The target was the RepB C-terminal domain-containing protein of Lactococcus lactis.

Target sequence: MKSKYTTLLLENMLLSPFEMQDTKIMAGLQVHVYPLYDELKELRGLNSVKDHLSYVASRREEYSEHNIARYLKKAIEQYLPTVKRQDLNHE

Starting nanobody, numbered sequentially: EVQLVESGGGLVQPGRSLTLSCAASGSISSRDQMGWYRQAPGKQRELVAAISDVVESYADSVKGRFTISRDNAKNSIYLQMNSLRPEDTALYYCARRGGRRPSRMYWGQGTQVTVSS

Predicted structure:
């Protein structure tokens, strides 16, 4: 998959070339993760997506979640409501 | 078990160069993703550079100054750091992420780089 999000994940060491060959991981990203990052992009632009991915990469622990799609899903699900709340408070 | 050992850190003046090395105890596949992170006192750890078969990438703050490279025959990666600045001062860690199940991140113990007059 040539999605710009996939490239950003590779660049941040959030996805490895071996994981790109894993159809379960890639389906999880495409179905459950990338749409949430599309939402962030619509709210705050692509730089916010890049910043969040860089933040997630900086906090990756040695024995972090094996399935990167589940890990990223949790991370963006935690972050996205805070962005929406902030928008409501600053209308 | 994979062990990563960094070397090459030191105290240098601004504008100078350093080369960091990271030796792995096991074979490095070209499909492994390797990288350098750094952590300055009081700051979060940040990715500096990453290399694999499909990417060679850099943090914006180091683009044009730092170069990552890999030598699979020596099971090593390198970070060439040119035009060093005081804000590059940090503990630099080698990191490896393979695709084997379970996929894991492995870290070295770090090598200190200090850029000061």

All structures and binding effects described here were computed, and none was measured.

The first mutant, p.Ala95Phe, was a far poorer predicted binder than the starting design. Ala95, at the base of CDR3, had only grazed target Met13, and with phenylalanine the complex could not be modelled reliably. Several binder side chains already surrounded Met13, probably leaving no room for a ring.

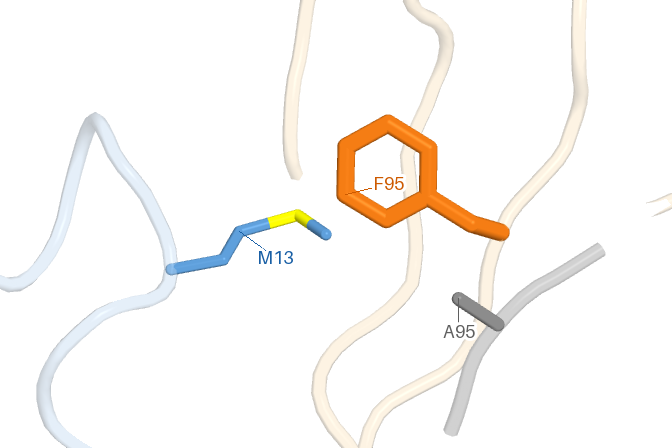
The p.Ala95Phe mutation beside target Met13, with the old side chain gray, the new one orange and the target's residues blue. Only one of the repeated predictions is pictured each time, with dashes for its possible hydrogen bonds; only those that persist from model to model count as bonds in the text.

Also in CDR3, p.Arg97Leu was expected to reduce affinity. Arg97 had lain against target Met13 and Leu14 and formed a salt bridge with Glu19, despite the nearby positive charge of target Arg60. Leucine gave no dependable structure, and presumably lacked the reach and polarity this site favored.

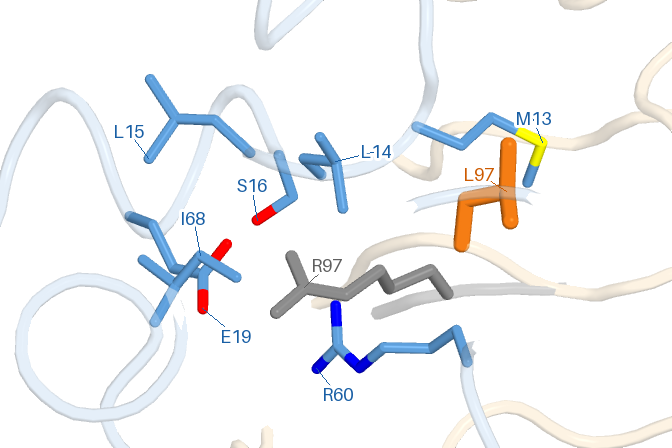
The p.Arg97Leu mutant overlaid on the earlier pose, near target Met13, Leu14, Glu19 and Arg60.

The CDR2 mutation p.Ser52Arg was computed to be strongly unfavorable. The small serine had rested against target Pro17, where a long, charged side chain may not have fitted, although the mutant's placement was too uncertain to confirm this.

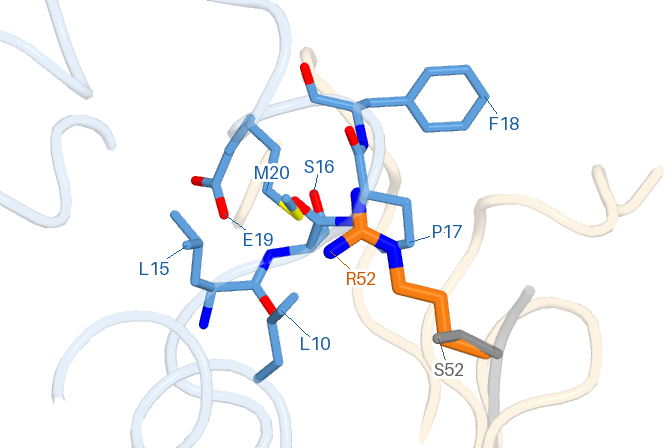
The p.Ser52Arg mutant superimposed on the earlier pose, around target Pro17 and its neighbors.

At the same position, p.Ser52Gly made a much poorer predicted binder. No trustworthy pose emerged. Glycine removed the side chain that met target Pro17 and may have loosened the loop, so smallness alone seemed insufficient.

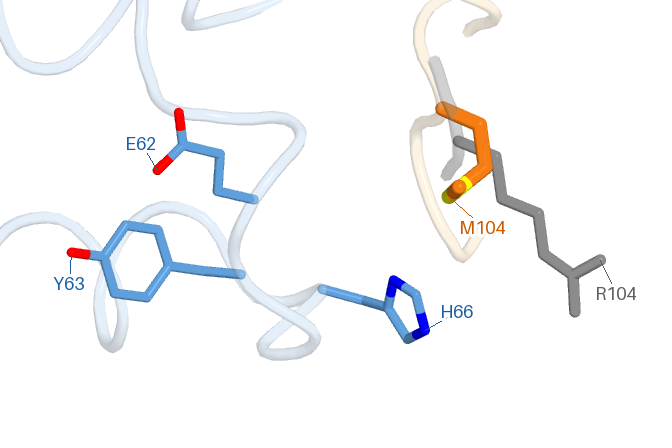
The p.Ser52Gly mutation next to target Pro17.

In CDR3, p.Arg104Met was computed to be unfavorable. Arg104 had only brushed target Glu62 and Tyr63, and the mutant could not be placed with confidence. Such faint contacts did not explain the loss.

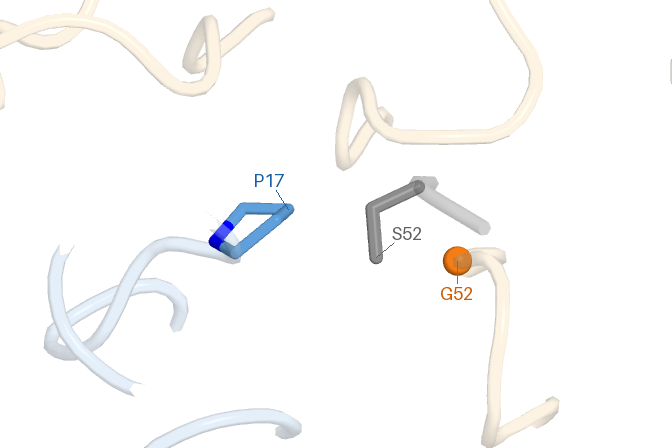
The p.Arg104Met mutation with target Glu62, Tyr63 and His66.

Predicted binding stayed about the same with p.Gly99Phe. This CDR3 glycine had scarcely reached target Phe18, whereas the new ring packed against it. Binder Gln33 and Arg97 gained hydrogen bonds to the target backbone and Arg101 met target His66, but Arg31 left Phe18 and Arg97 lost its salt bridge. The changes apparently offset one another, and the mutation was not kept.

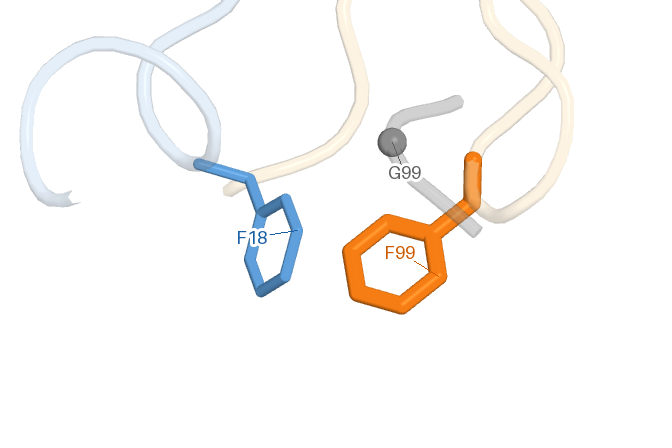
The p.Gly99Phe mutation at target Phe18, with the old binder overlaid on the new pose.

The mutation p.Arg104Ser was computed to be roughly neutral and was also set aside. Serine traded arginine's marginal contacts for an equally light one with target Ser64, while binder Arg101 gained a salt bridge to target Glu65. Position 104 therefore did not appear to require a positive charge.

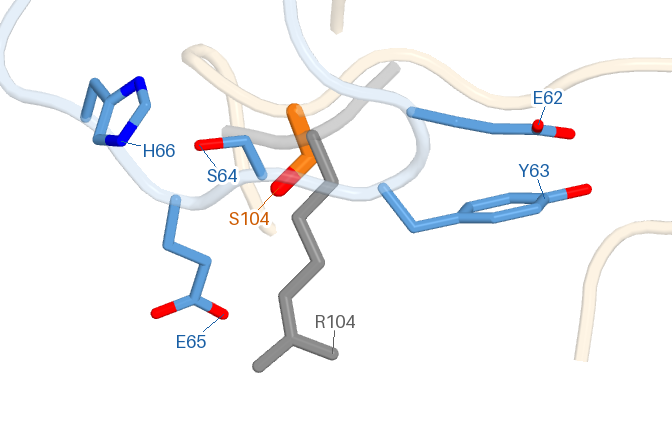
The p.Arg104Ser mutation alongside target Glu62 through His66.

In CDR1, p.Gln33Thr was expected to enhance affinity, and this mutant became the best design so far. Glutamine had touched target Met13 and hydrogen-bonded to the backbone of Leu10; threonine kept only the Met13 contact. A shorter, less flexible side chain may have fitted well enough to outweigh the lost bond.

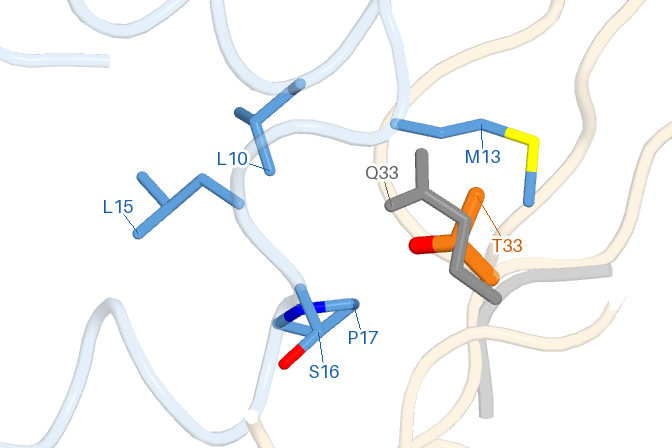
The p.Gln33Thr mutation near target Leu10 and Met13.

Adding p.Gly35Trp to that design gave a far poorer predicted binder. Gly35, at the end of CDR1, had sat just within reach of target Met13, and tryptophan yielded no reliable complex. As at position 95, bulk probably filled space that the methionine needed.

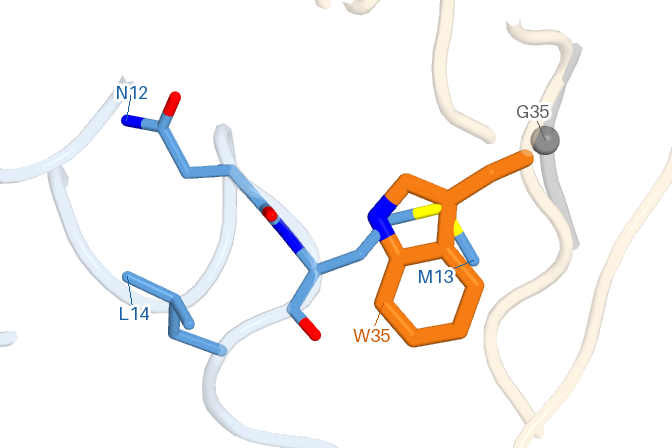
The p.Gly35Trp mutant laid over the earlier pose, with target Asn12, Met13 and Leu14.

The CDR1 mutation p.Arg31Leu was computed to be favorable and was carried forward with Thr33. Arginine had packed only against target Phe18. Leucine contacted Pro17, Phe18 and Gln21, and its backbone hydrogen-bonded to that of Phe18. A compact hydrophobic side chain likely suited the proline and phenyl rings on this helix, letting the main chains approach.

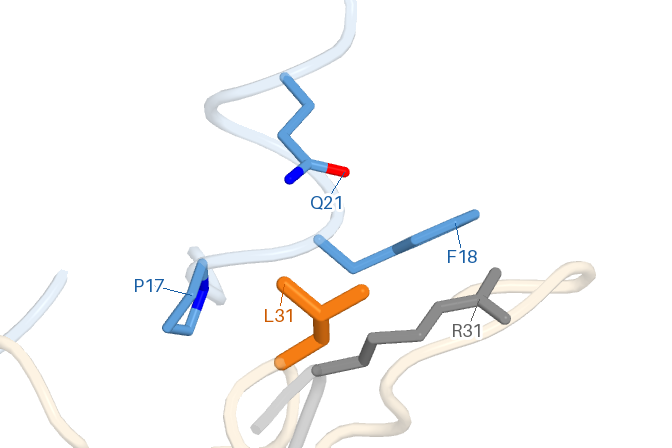
The p.Arg31Leu mutation with target Pro17, Phe18 and Gln21.

Back at position 33, p.Thr33Asn produced a better predicted binder, so the best design so far now carried Leu31 and Asn33. Asparagine retained threonine's contact with target Met13, added one with Ser16, and hydrogen-bonded to the backbones of Leu10 and Leu15. Loops often expose unpaired backbone groups, and an amide on a side chain one carbon shorter than glutamine seemed well placed to meet them.

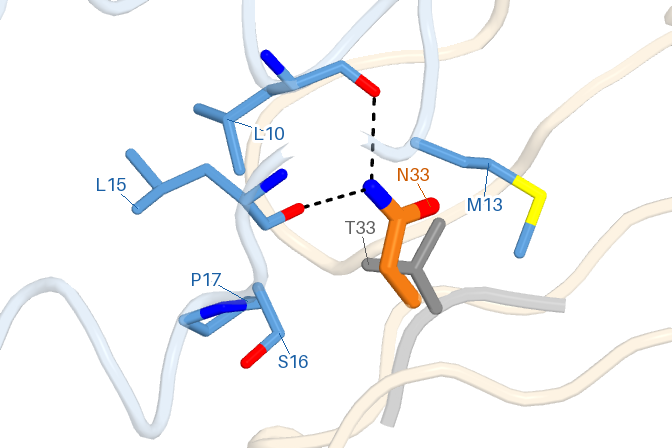
The p.Thr33Asn mutation among target Leu10, Met13, Leu15 and Ser16.

The next mutation, p.Asn33Pro, was expected to reduce affinity sharply. Proline lay against target Met13, Ser16 and Pro17 but, having no hydrogen-bond donor, lost the bonds asparagine had made. Binder Leu31 also lost its backbone bond to Phe18, and framework Tyr37 its contact with Met13. The rigid ring may have distorted CDR1, and new contacts elsewhere, including binder Gln44 with target Tyr55, did not compensate.

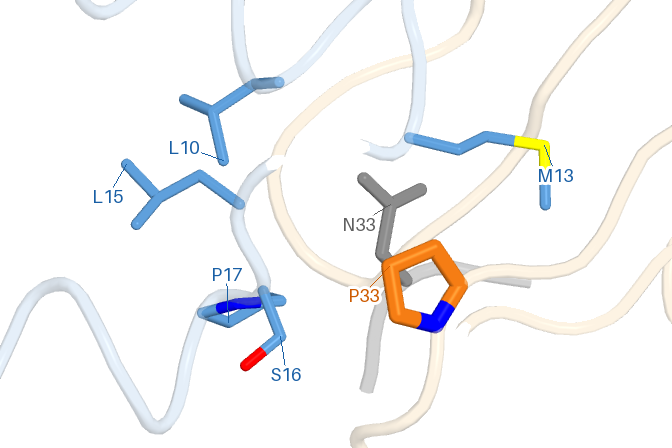
The p.Asn33Pro mutation with target Met13, Ser16 and Pro17.

In CDR3, p.Arg96Lys was computed to be highly unfavorable. Both side chains were positive and merely skimmed target Met13. Yet binder Leu31 lost its hold on target Pro17 and Phe18, and Arg97, while gaining a bond to the Met13 backbone, came near the like charge of target Arg60. Arg96 may have supported the binding loops through interactions that lysine could not reproduce.

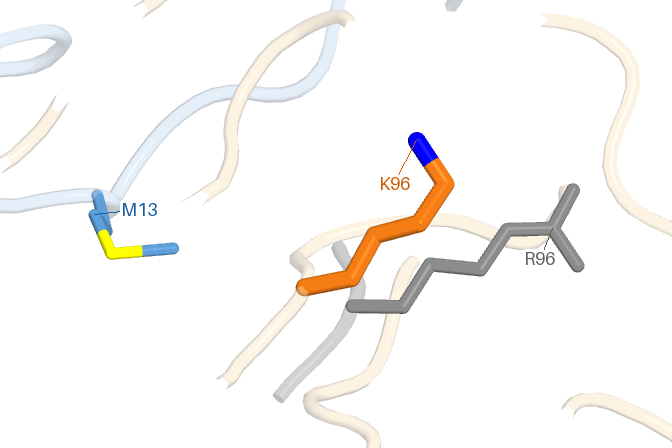
The p.Arg96Lys mutation beside target Met13.

With p.Asp32Arg, the nanobody was a much poorer predicted binder. Asp32, in CDR1, had made only glancing contact with target Pro17, and the mutant had no convincing pose. A larger residue of opposite charge perhaps disturbed the neighboring Leu31 and Asn33.

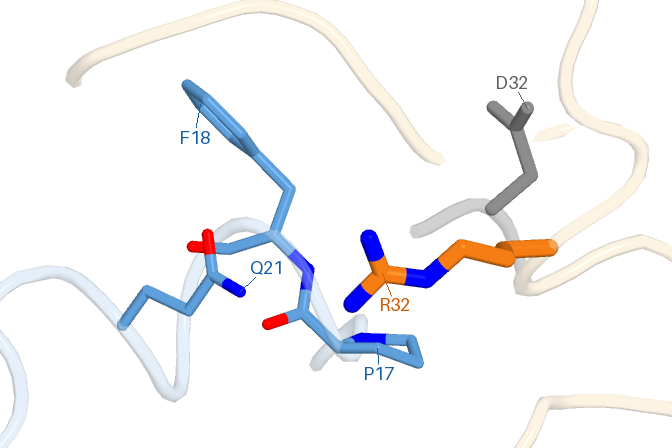
The p.Asp32Arg mutant overlaid on the earlier pose, near target Pro17, Phe18 and Gln21.

Expected affinity was essentially unchanged by p.Gly99Pro, which was not retained. Like glycine, proline hardly touched target Phe18. Binder Pro102 gained contact with target His66, while Arg45 lost its bond to the backbone of target Arg59 and Arg97 neared target Arg60. This part of CDR3 seemed tolerant of very different residues.

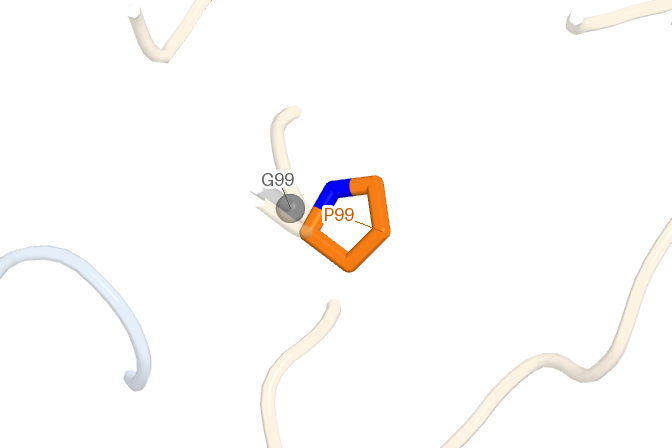
The p.Gly99Pro mutation, with no target residue close enough to be drawn.

The mutation p.Asp32Val was computed to be strongly unfavorable. Valine, like aspartate, only grazed target Pro17, but binder Leu31 lost its packing on Pro17 and Phe18 along with its backbone bond. Gains elsewhere, including binder Asn33 against Pro17, did not make up for this. Both replacements of Asp32 thus suggested a role in shaping CDR1.

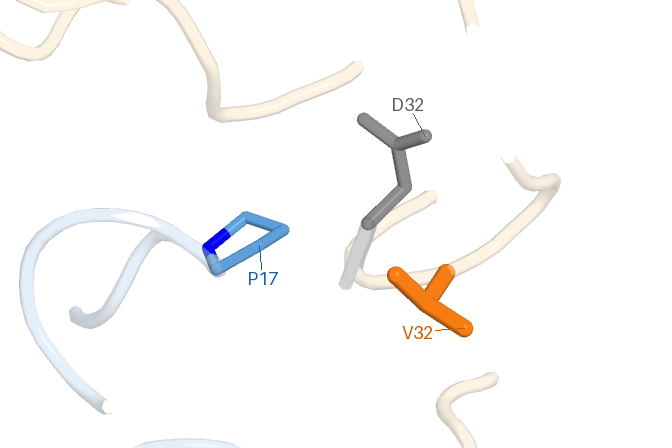
The p.Asp32Val mutation near target Pro17, with the old binder superimposed on the new pose.

In CDR3, p.Arg97Phe was expected to reduce affinity greatly. In the best design so far, Arg97 ran along target Met13 through Ser16 and paired with Glu19. Phenylalanine, like leucine earlier, gave no reliable model, suggesting that hydrophobic bulk could not replace a long, flexible chain with a charged tip.

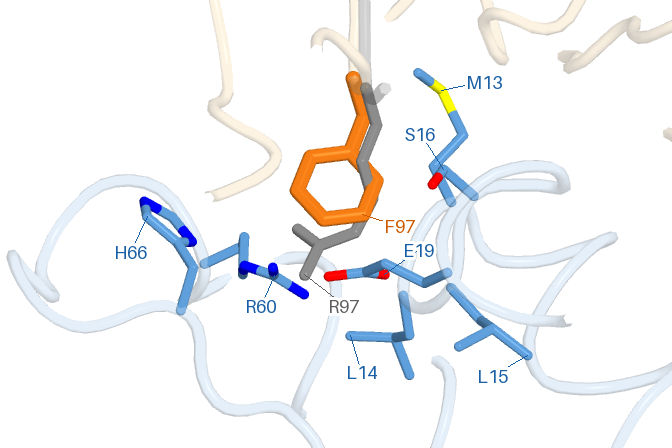
The p.Arg97Phe mutation with target Met13 through Ser16, Glu19 and Arg60.

The best design overall was p.Arg31Leu/p.Gln33Asn, a far better predicted binder than the starting nanobody, with an interface modelled at moderate confidence.

Final sequence: EVQLVESGGGLVQPGRSLTLSCAASGSISSLDNMGWYRQAPGKQRELVAAISDVVESYADSVKGRFTISRDNAKNSIYLQMNSLRPEDTALYYCARRGGRRPSRMYWGQGTQVTVSS

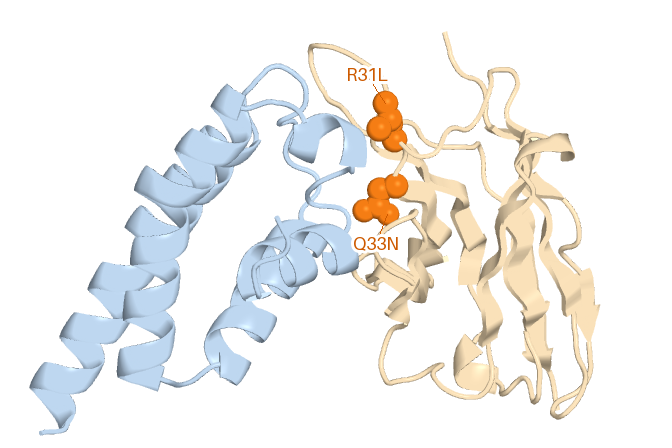
The final complex, with the target pale blue, the binder pale orange and the side chains from p.Arg31Leu/p.Gln33Asn as orange spheres.

Overall, the predictions favored a binder that wrapped the target from Leu10 to Gln21. They preferred a compact hydrophobic leucine at binder position 31 against target Pro17 and Phe18, a short amide at 33 to bond with the target backbone, serine at 52 beside Pro17, and arginine at 97 to follow the loop and reach Glu19. Binder Tyr37, Leu47, Ala50 and Met105 enclosed target Met13, while Val54, Val55 and Ser57 covered target Leu10 and Glu11, although none of these was tested by mutation.

The predictions disfavored bulky rings at binder positions 35 and 95, arginine or glycine at 52, proline at 33, and hydrophobic replacements at 97. Changes at 99 and 104 brought no computed benefit. Asp32 and Arg96 were best left alone: they hardly met the target themselves, but appeared to hold Leu31 where it could.